# Designing a nanobody against a SunI-like domain

The target is a PH domain-containing protein from Bacillaceae that resembles the sublancin immunity protein SunI; this sequence may be just one domain of it. The site includes strands carrying Trp16, Ser19 to Ile21, His45 to Ile47 and Asp64, and loops carrying Leu17, Val43, Thr44 and Gln49 to Tyr51.

Target sequence: MDVKVKENGDTITIKWLLSKIEIPKKDIVNVYEASEYGGDSSVTHRIGQPYARADRVIIETNEDKYLINTNNGARILEILRKSN

Starting nanobody: QVQLQESGGGLVQPGGSLRLSCAASGSISDAILIGWYRQAPGKQREPVAISILPDSTKYAEPVKGRFTISRDNAQNKVYLQMNSLKPEDTAVYYCWLQSNRGFRQSWGQGTQVTVSS

Co-folded model of the target and the binder:
């Protein structure tokens, strides 16, 4: 199961396996694709399977840094950037 | 938030073995992702071995066949058995888990492993 990202009005919903989070669009400061394996200790949330041949999408807010491992990174970036 | 404490690091010669332990302050039986990262000097922290519920494991390519991760849910411990150690395995090894609350992660303090003649 890949990570699912969708826009719900003024929030972004991220689901994977047993967990879900919602991020207010207004809290998002930056969105970009990462080239590292995600060993960055400033990452507060890791979503999706490590080691997949996967895209890595970073969402930064003032308080948190989310790393998403996904096969659909380009689509997720498109959703996040439109919402931003 | 679960607290993690590693032990078992040390100095070992090439070809040797070490077993790292990670003690958790709470239950790990429902931790979907728990495992080990390492960080060598001047490099980024990288995943080494990850246990994924219900019964999957993933290993970094350089350690496949040499390292084995295991869980002891009764004792709230995770282990990393490291065999056939090489100098390039020298790093600080960190225990890590994904919290069952909204994808937050927790890190241990790290334990040094040095493989040298």
């Amino acid at each position: 199961m890949d990570v699912k990202v969708k826009e719900n009005g003024d929030t972004i919903t991220i689901k994977w396996l047993l967990s879900k989070i919602e991020i207010p669009k207004k809290d998002i400061v930056n969105v970009y694709e990462a080239s590292e394996y995600g060993g960055d200790s400033s990452v507060t949330h890791r979503i999706g399977q490590p080691y997949a041949r996967a895209d890595r999408v970073i969402i930064e807010t003032n308080e948190d840094k989310y790393l998403i491992n996904t096969n659909n990174g380009a689509r997720i970036l498109e959703i996040l950037r439109k919402s931003n | 938030q679960v607290q993690l404490q590693e032990s078992g690091g040390g100095l070992v010669q090439p070809g040797g073995s070490l077993r790292l332990s990670c003690a958790a302050s709470g239950s790990i039986s429902d931790a979907i992702l728990i495992g080990w990262y390492r960080q060598a000097p001047g490099k980024q922290r990288e995943p080494v071995a990850i246990s994924i519920l219900p019964d999957s494991t993933k290993y970094a390519e350089p350690v496949k066949g040499r390292f084995t991760i295991s869980r002891d849910n009764a004792q709230n411990k995770v282990y990393l058995q490291m065999n056939s150690l090489k100098p390039e395995d020298t790093a600080v090894y960190y225990c890590w888990l994904q919290s069952n609350r909204g994808f937050r992660q927790s890190w241990g303090q790290g334990t040094q492993v040095t493989v040298s003649s």

Every structure and binding change here is a computer prediction, not a measurement. Nanobody residues are numbered sequentially, not by an antibody scheme. Each round alters the parent, the best design so far.

## The base of CDR3

The starting nanobody has no reliable pose, so its contacts are unknown. What happens when Gln98Leu and Gln105Glu put a hydrophobic side chain and a negative charge into CDR3? Predicted affinity falls. There is still no dependable pose to explain why, and the parent stays.

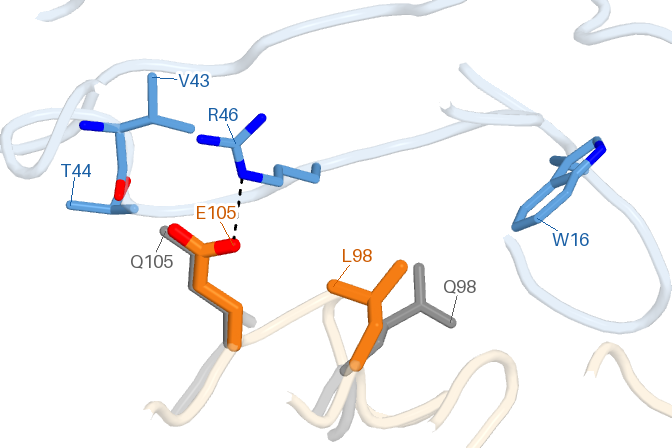
Gln98Leu and Gln105Glu near target Trp16, Val43, Thr44 and Arg46, with old side chains gray, new ones orange and target residues blue. Here and below, any dashes link polar atoms that lie close in one sampled model; the text counts only contacts that most of the models share.

How about exchanging aromatics, with Tyr59Trp in CDR2 and Trp96Ser in CDR3? Predicted affinity hardly moves. The placement remains uncertain, and neither swap is kept.

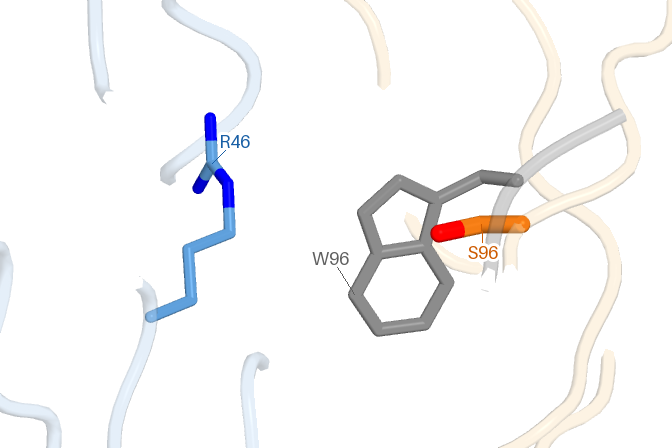
Trp96Ser beside target Arg46.

And Gln98Thr alone, which installs a shorter, branched polar side chain? Predicted affinity rises, and this becomes the parent. A credible pose appears, though Thr98 only grazes target Arg46. The compact residue may help CDR3 settle so that its neighbours reach the target.

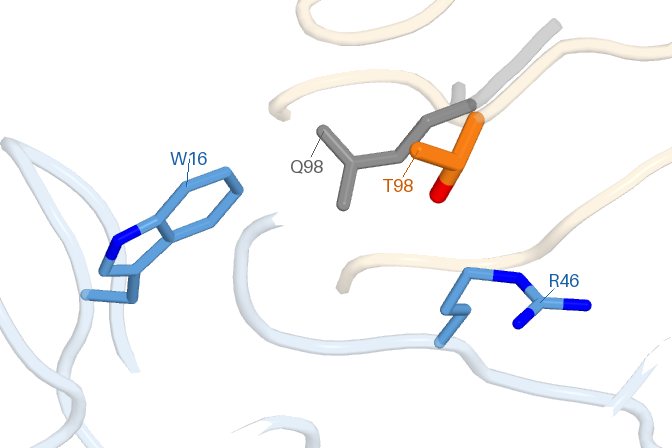
Gln98Thr near target Trp16 and Arg46.

## CDR3 and CDR1 against the strands

The nanobody's Phe103 rests against target Trp16, Ser19, Lys20, Ile21 and Ile47, and pairs its backbone with Arg46. Its Gln105 pairs backbones with target Thr44 and hydrogen-bonds to Arg46 and the Val43 backbone. What do Phe103Tyr and Gln105Phe do together? Predicted affinity falls sharply, and the pose becomes unreliable. A phenyl ring cannot make glutamine's side-chain hydrogen bonds, which may matter, but this round cannot separate the swaps.

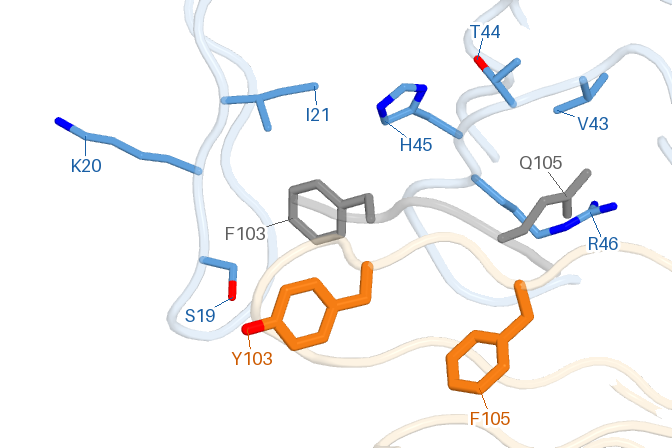
Phe103Tyr and Gln105Phe, overlaid on the parent's pose, with target Ser19 to Ile21 and Val43 to Arg46.

Ile32 in CDR1 touches target Trp16, as Phe103 does. What if Ile32Val and Phe103Leu trim both? Predicted affinity falls, with no convincing pose left. Both side chains remain hydrophobic, so they may simply cover this patch less well.

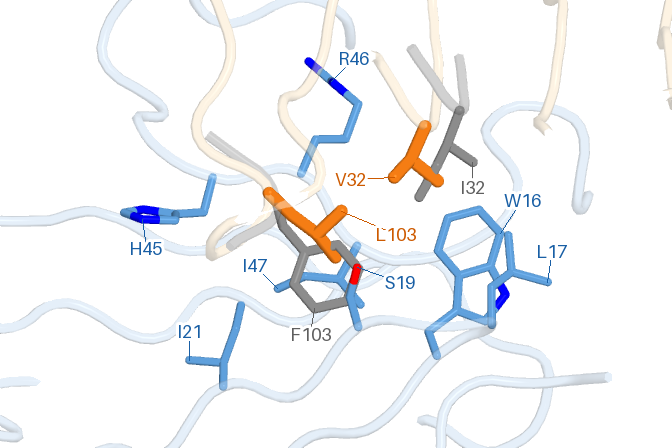
Ile32Val and Phe103Leu near target Trp16, Leu17, Ile21 and Ile47.

The nanobody's Leu33 also leans on target Trp16, while its Asn100 hydrogen-bonds through its backbone to target Ser19. How do Leu33Phe and Asn100Ala fare? Predicted affinity is about level, so the parent stays. Phe33 reaches target Pro50 as well as Trp16, and Ala100 keeps the backbone bond. However, nanobody Ile32 loses target Trp16 and nanobody Ile52 loses target Gln49, perhaps cancelling any gain.

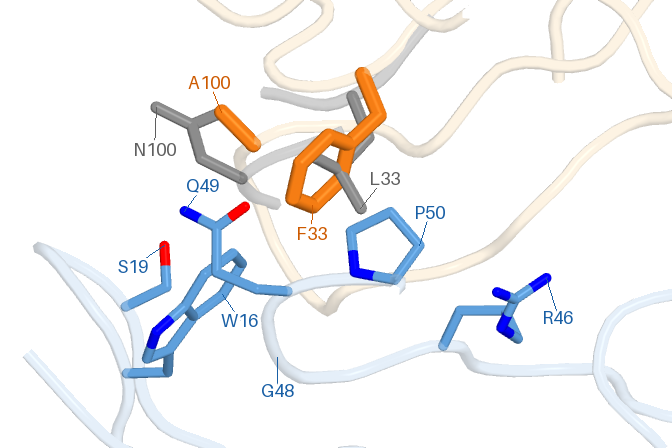
Leu33Phe and Asn100Ala with target Trp16, Ser19, Gln49 and Pro50.

Suppose Asn100Ala comes with Gln105Glu, placing an acid where glutamine bonds to target Arg46: what then? Down goes predicted affinity, and the pose is no longer trustworthy. Ala100 was tolerated in the previous pairing, so suspicion leans toward Glu105, although opposite charges would seem a natural match.

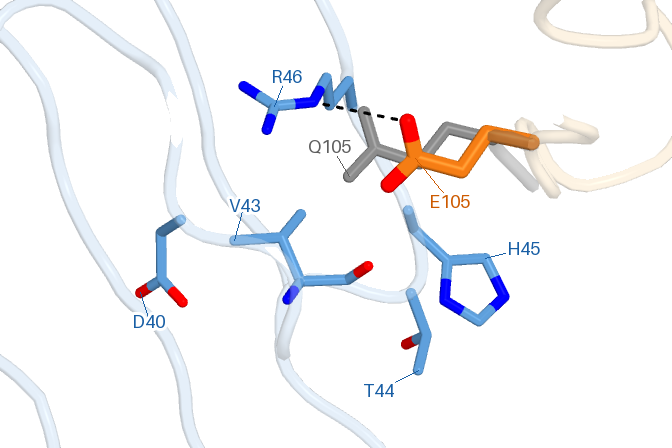
Gln105Glu near target Asp40 and Val43 to Arg46.

The nanobody's Arg104 lies against target His45 and forms a salt bridge with Asp64. What comes of Asn100Gly and Arg104Gly, which remove its side chain and that of the residue bonded to target Ser19? Predicted affinity falls steeply, and no clear pose remains. Glycine cannot make the salt bridge, and two more glycines may also loosen the loop.

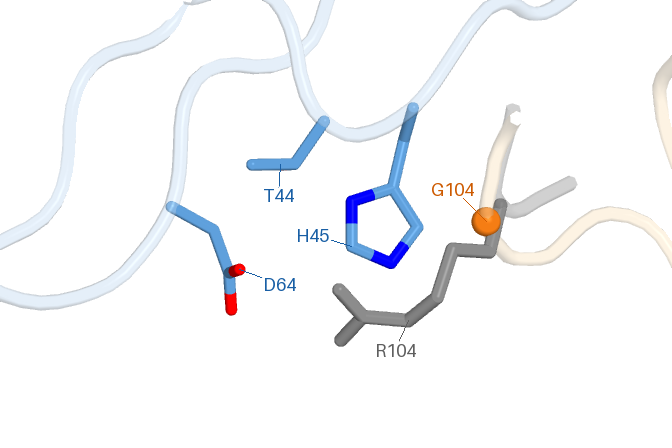
Arg104Gly, overlaid on the parent's pose, with target Thr44, His45 and Asp64.

Gly102 in CDR3 just brushes target Ile21 and His45. What about Gly102Val with Arg104Met, which leaves a long but uncharged side chain at the salt-bridge position? The fall in predicted affinity is large, and the placement is uncertain. Losing the charge facing target Asp64 is a plausible cause shared with the previous round, though valine could also crowd or strain the loop.

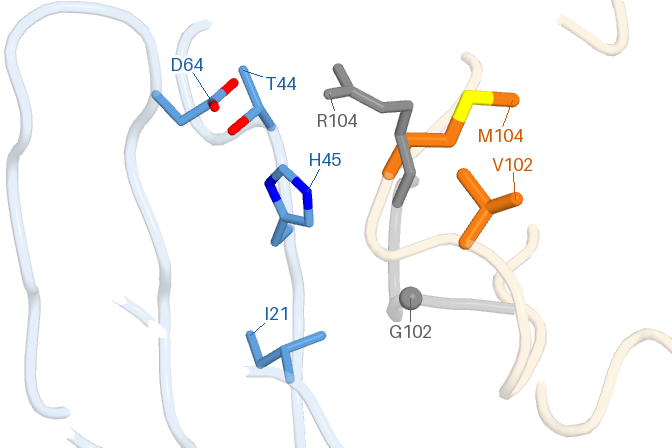
Gly102Val and Arg104Met, overlaid on the parent's pose, with target Ile21, Thr44, His45 and Asp64.

## Individual CDR3 side chains

Gln105 still links the nanobody to target Val43, Thr44 and Arg46. How does Gln105Asp, a shorter acid, compare? Predicted affinity holds about steady, and the swap is set aside. Asp105 keeps the backbone pairing with target Thr44 and forms a salt bridge with Arg46, but gives up the Val43 bond. Framework Pro47 also gains contact with target Tyr51. The exchange appears roughly even.

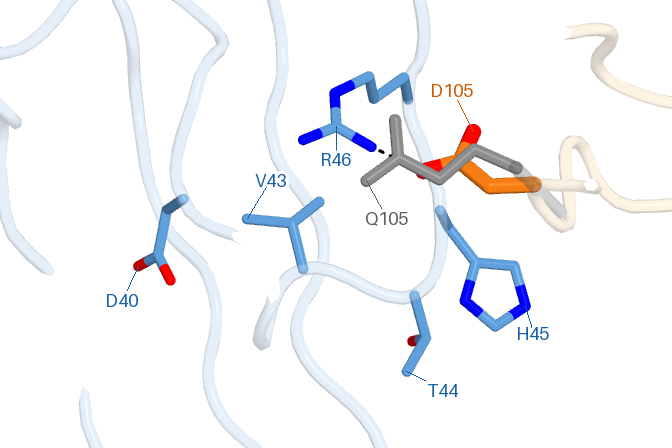
Gln105Asp near target Asp40 and Val43 to Arg46.

What does Phe103Met do, putting a flexible chain where the ring meets target Trp16, Ile21 and Ile47? Predicted affinity falls, and the pose is in doubt. With the leucine result, this suggests that the patch prefers a flat aromatic ring to hydrophobicity alone.

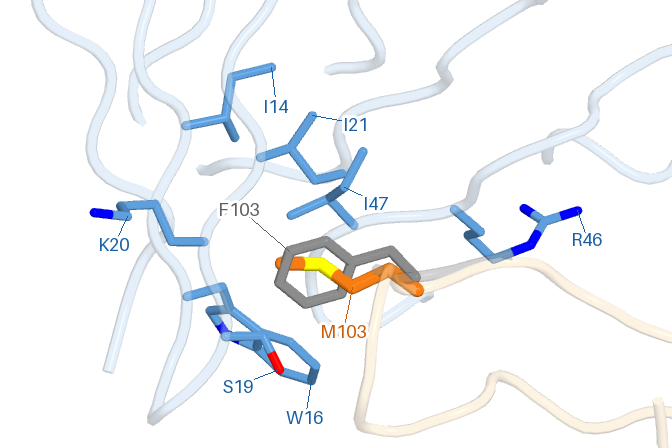
Phe103Met among target Ile14, Trp16, Ile21 and Ile47.

And Phe103Tyr by itself, adding a hydroxyl to that ring? Predicted affinity is essentially unchanged, so Phe103 stays. Tyrosine preserves the packing and adds hydrogen bonds to the backbone of target Trp16, Ser19 and Lys20, which may only repay the cost of taking the hydroxyl out of water. The earlier sharp fall therefore points to Gln105Phe, alone or in combination.

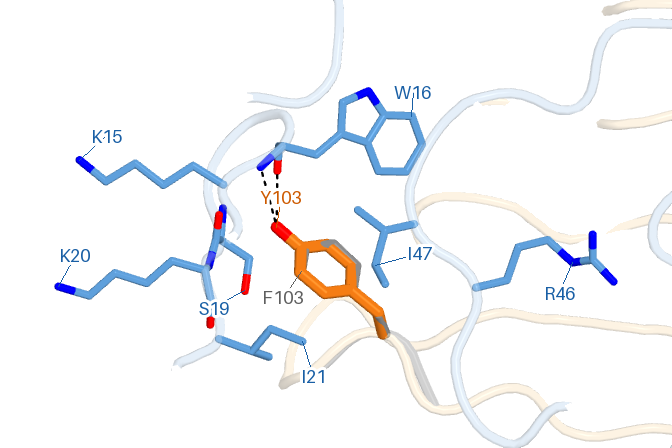
Phe103Tyr with target Lys15, Trp16 and Ser19 to Ile21.

The nanobody's Asn100 meets target Ser19 through its backbone. What follows from Asn100Arg, a long, positively charged replacement? Predicted affinity rises, giving a new parent. Arg100 only skims target Leu17 and Ser19, so the contacts do not explain the gain.

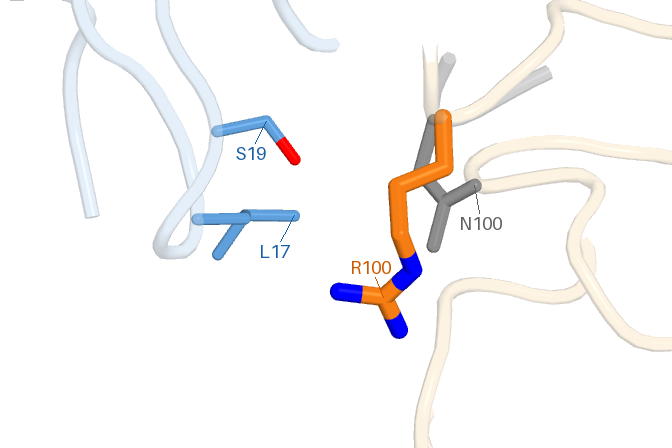
Asn100Arg beside target Leu17 and Ser19.

## CDR2 and CDR3 along the Thr44 to Tyr51 stretch

Lys58 in CDR2 lies against target Tyr51, and Gln105 retains its bonds to target Val43, Thr44 and Arg46. How does Lys58Leu fare alongside Gln105Asp? Predicted affinity rises, and both swaps are carried forward. Leu58 contacts target Pro50 and Tyr51, rings that suit a hydrophobic partner. Asp105 fits against target Thr44 to Arg46, with both a salt bridge and a hydrogen bond to Arg46, the latter to its backbone. Aspartate alone made little difference in an earlier parent, so leucine may contribute, but it was never tested separately.

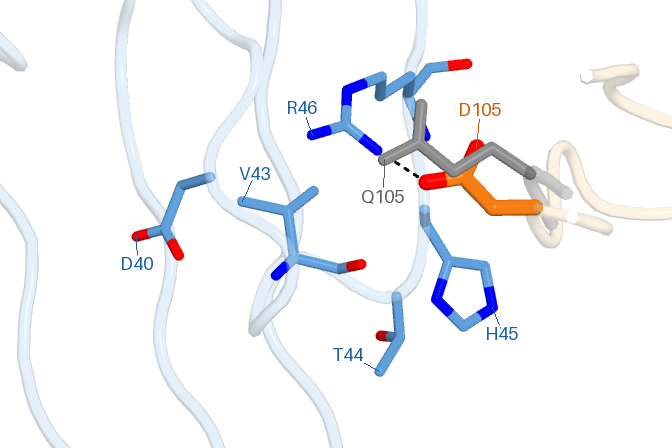
Gln105Asp against target Asp40 and Val43 to Arg46.

In this parent, Arg100 bonds through its backbone to target Ser19, and Asp105 holds target Arg46. What happens when Arg100Asp reverses one charge and Asp105Glu lengthens the other? Predicted affinity falls a long way, leaving no dependable pose. Glutamate may be too long for aspartate's arrangement, consistent with its earlier showings, but the charge reversal could matter as much.

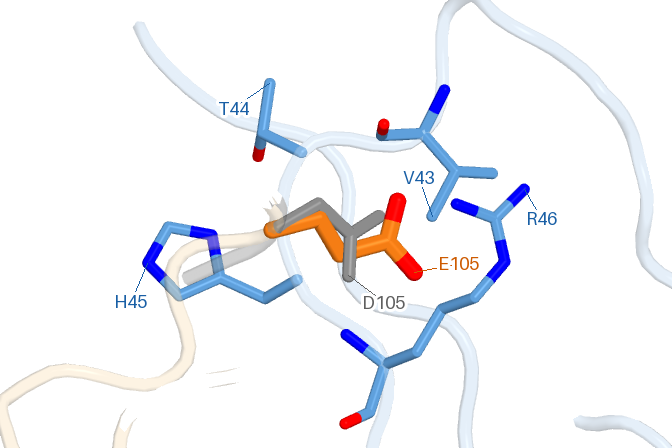
Asp105Glu, overlaid on the parent's pose, with target Val43 to Arg46.

In CDR2, Ile50 touches target Pro50 and Ile52 touches target Gln49. What do the smaller Ile50Val and the polar Ile52Asp bring? Predicted affinity rises, and both are kept. Val50 stays on target Pro50, while Asp52 hydrogen-bonds to target Gln49 and touches Leu17, which nanobody Ile32 now reaches too. A polar partner probably suits the glutamine better, though the two swaps cannot be credited separately.

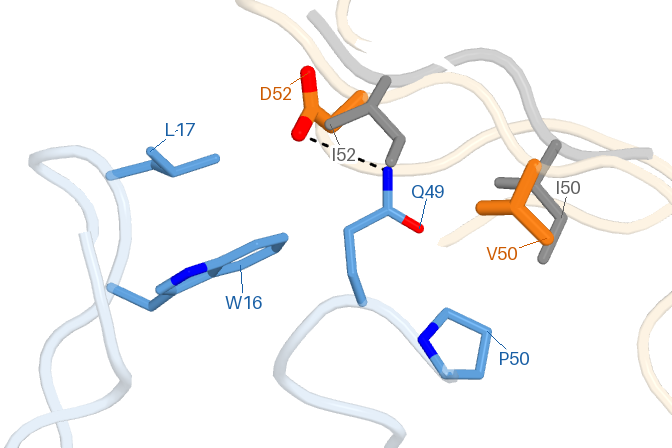
Ile50Val and Ile52Asp with target Trp16, Leu17, Gln49 and Pro50.

## What this target wants

The best design carries Ile50Val, Ile52Asp, Lys58Leu, Gln98Thr, Asn100Arg and Gln105Asp. Its modelled interface is confident, and its predicted affinity is far above that of the start.

Final nanobody: QVQLQESGGGLVQPGGSLRLSCAASGSISDAILIGWYRQAPGKQREPVAVSDLPDSTLYAEPVKGRFTISRDNAQNKVYLQMNSLKPEDTAVYYCWLTSRRGFRDSWGQGTQVTVSS

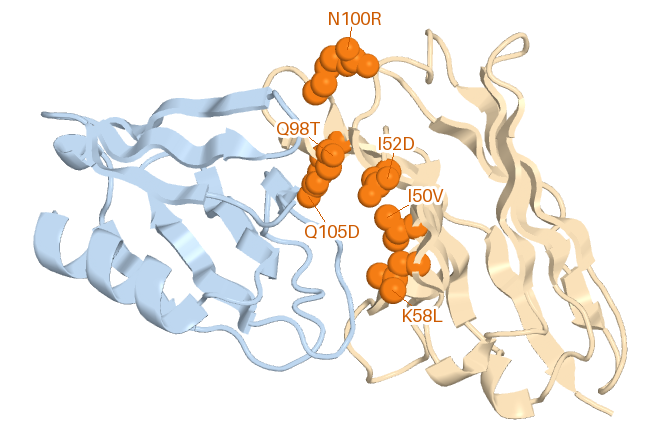
The final complex, with the target pale blue, the nanobody pale orange and changed side chains as orange spheres.

The predictions favor a CDR3 whose backbone pairs with target Thr44 and Arg46, with three adjacent side chains at the core. Nanobody position 103 wants phenylalanine or tyrosine against target Trp16, Ile21 and Ile47. Position 104 appears to need arginine facing target Asp64, and position 105 takes aspartate or glutamine beside target Arg46. Thr98 and Arg100 each help despite little side-chain contact.

Around this core, the predictions favor hydrophobic residues at nanobody positions 32 and 33 against target Trp16, and at 50 and 58 against the Pro50 loop, with aspartate at 52 meeting target Gln49. They argue against a nonaromatic residue at 103 and, on evidence from paired swaps only, against removing the charge at 104 or placing glutamate or phenylalanine at 105.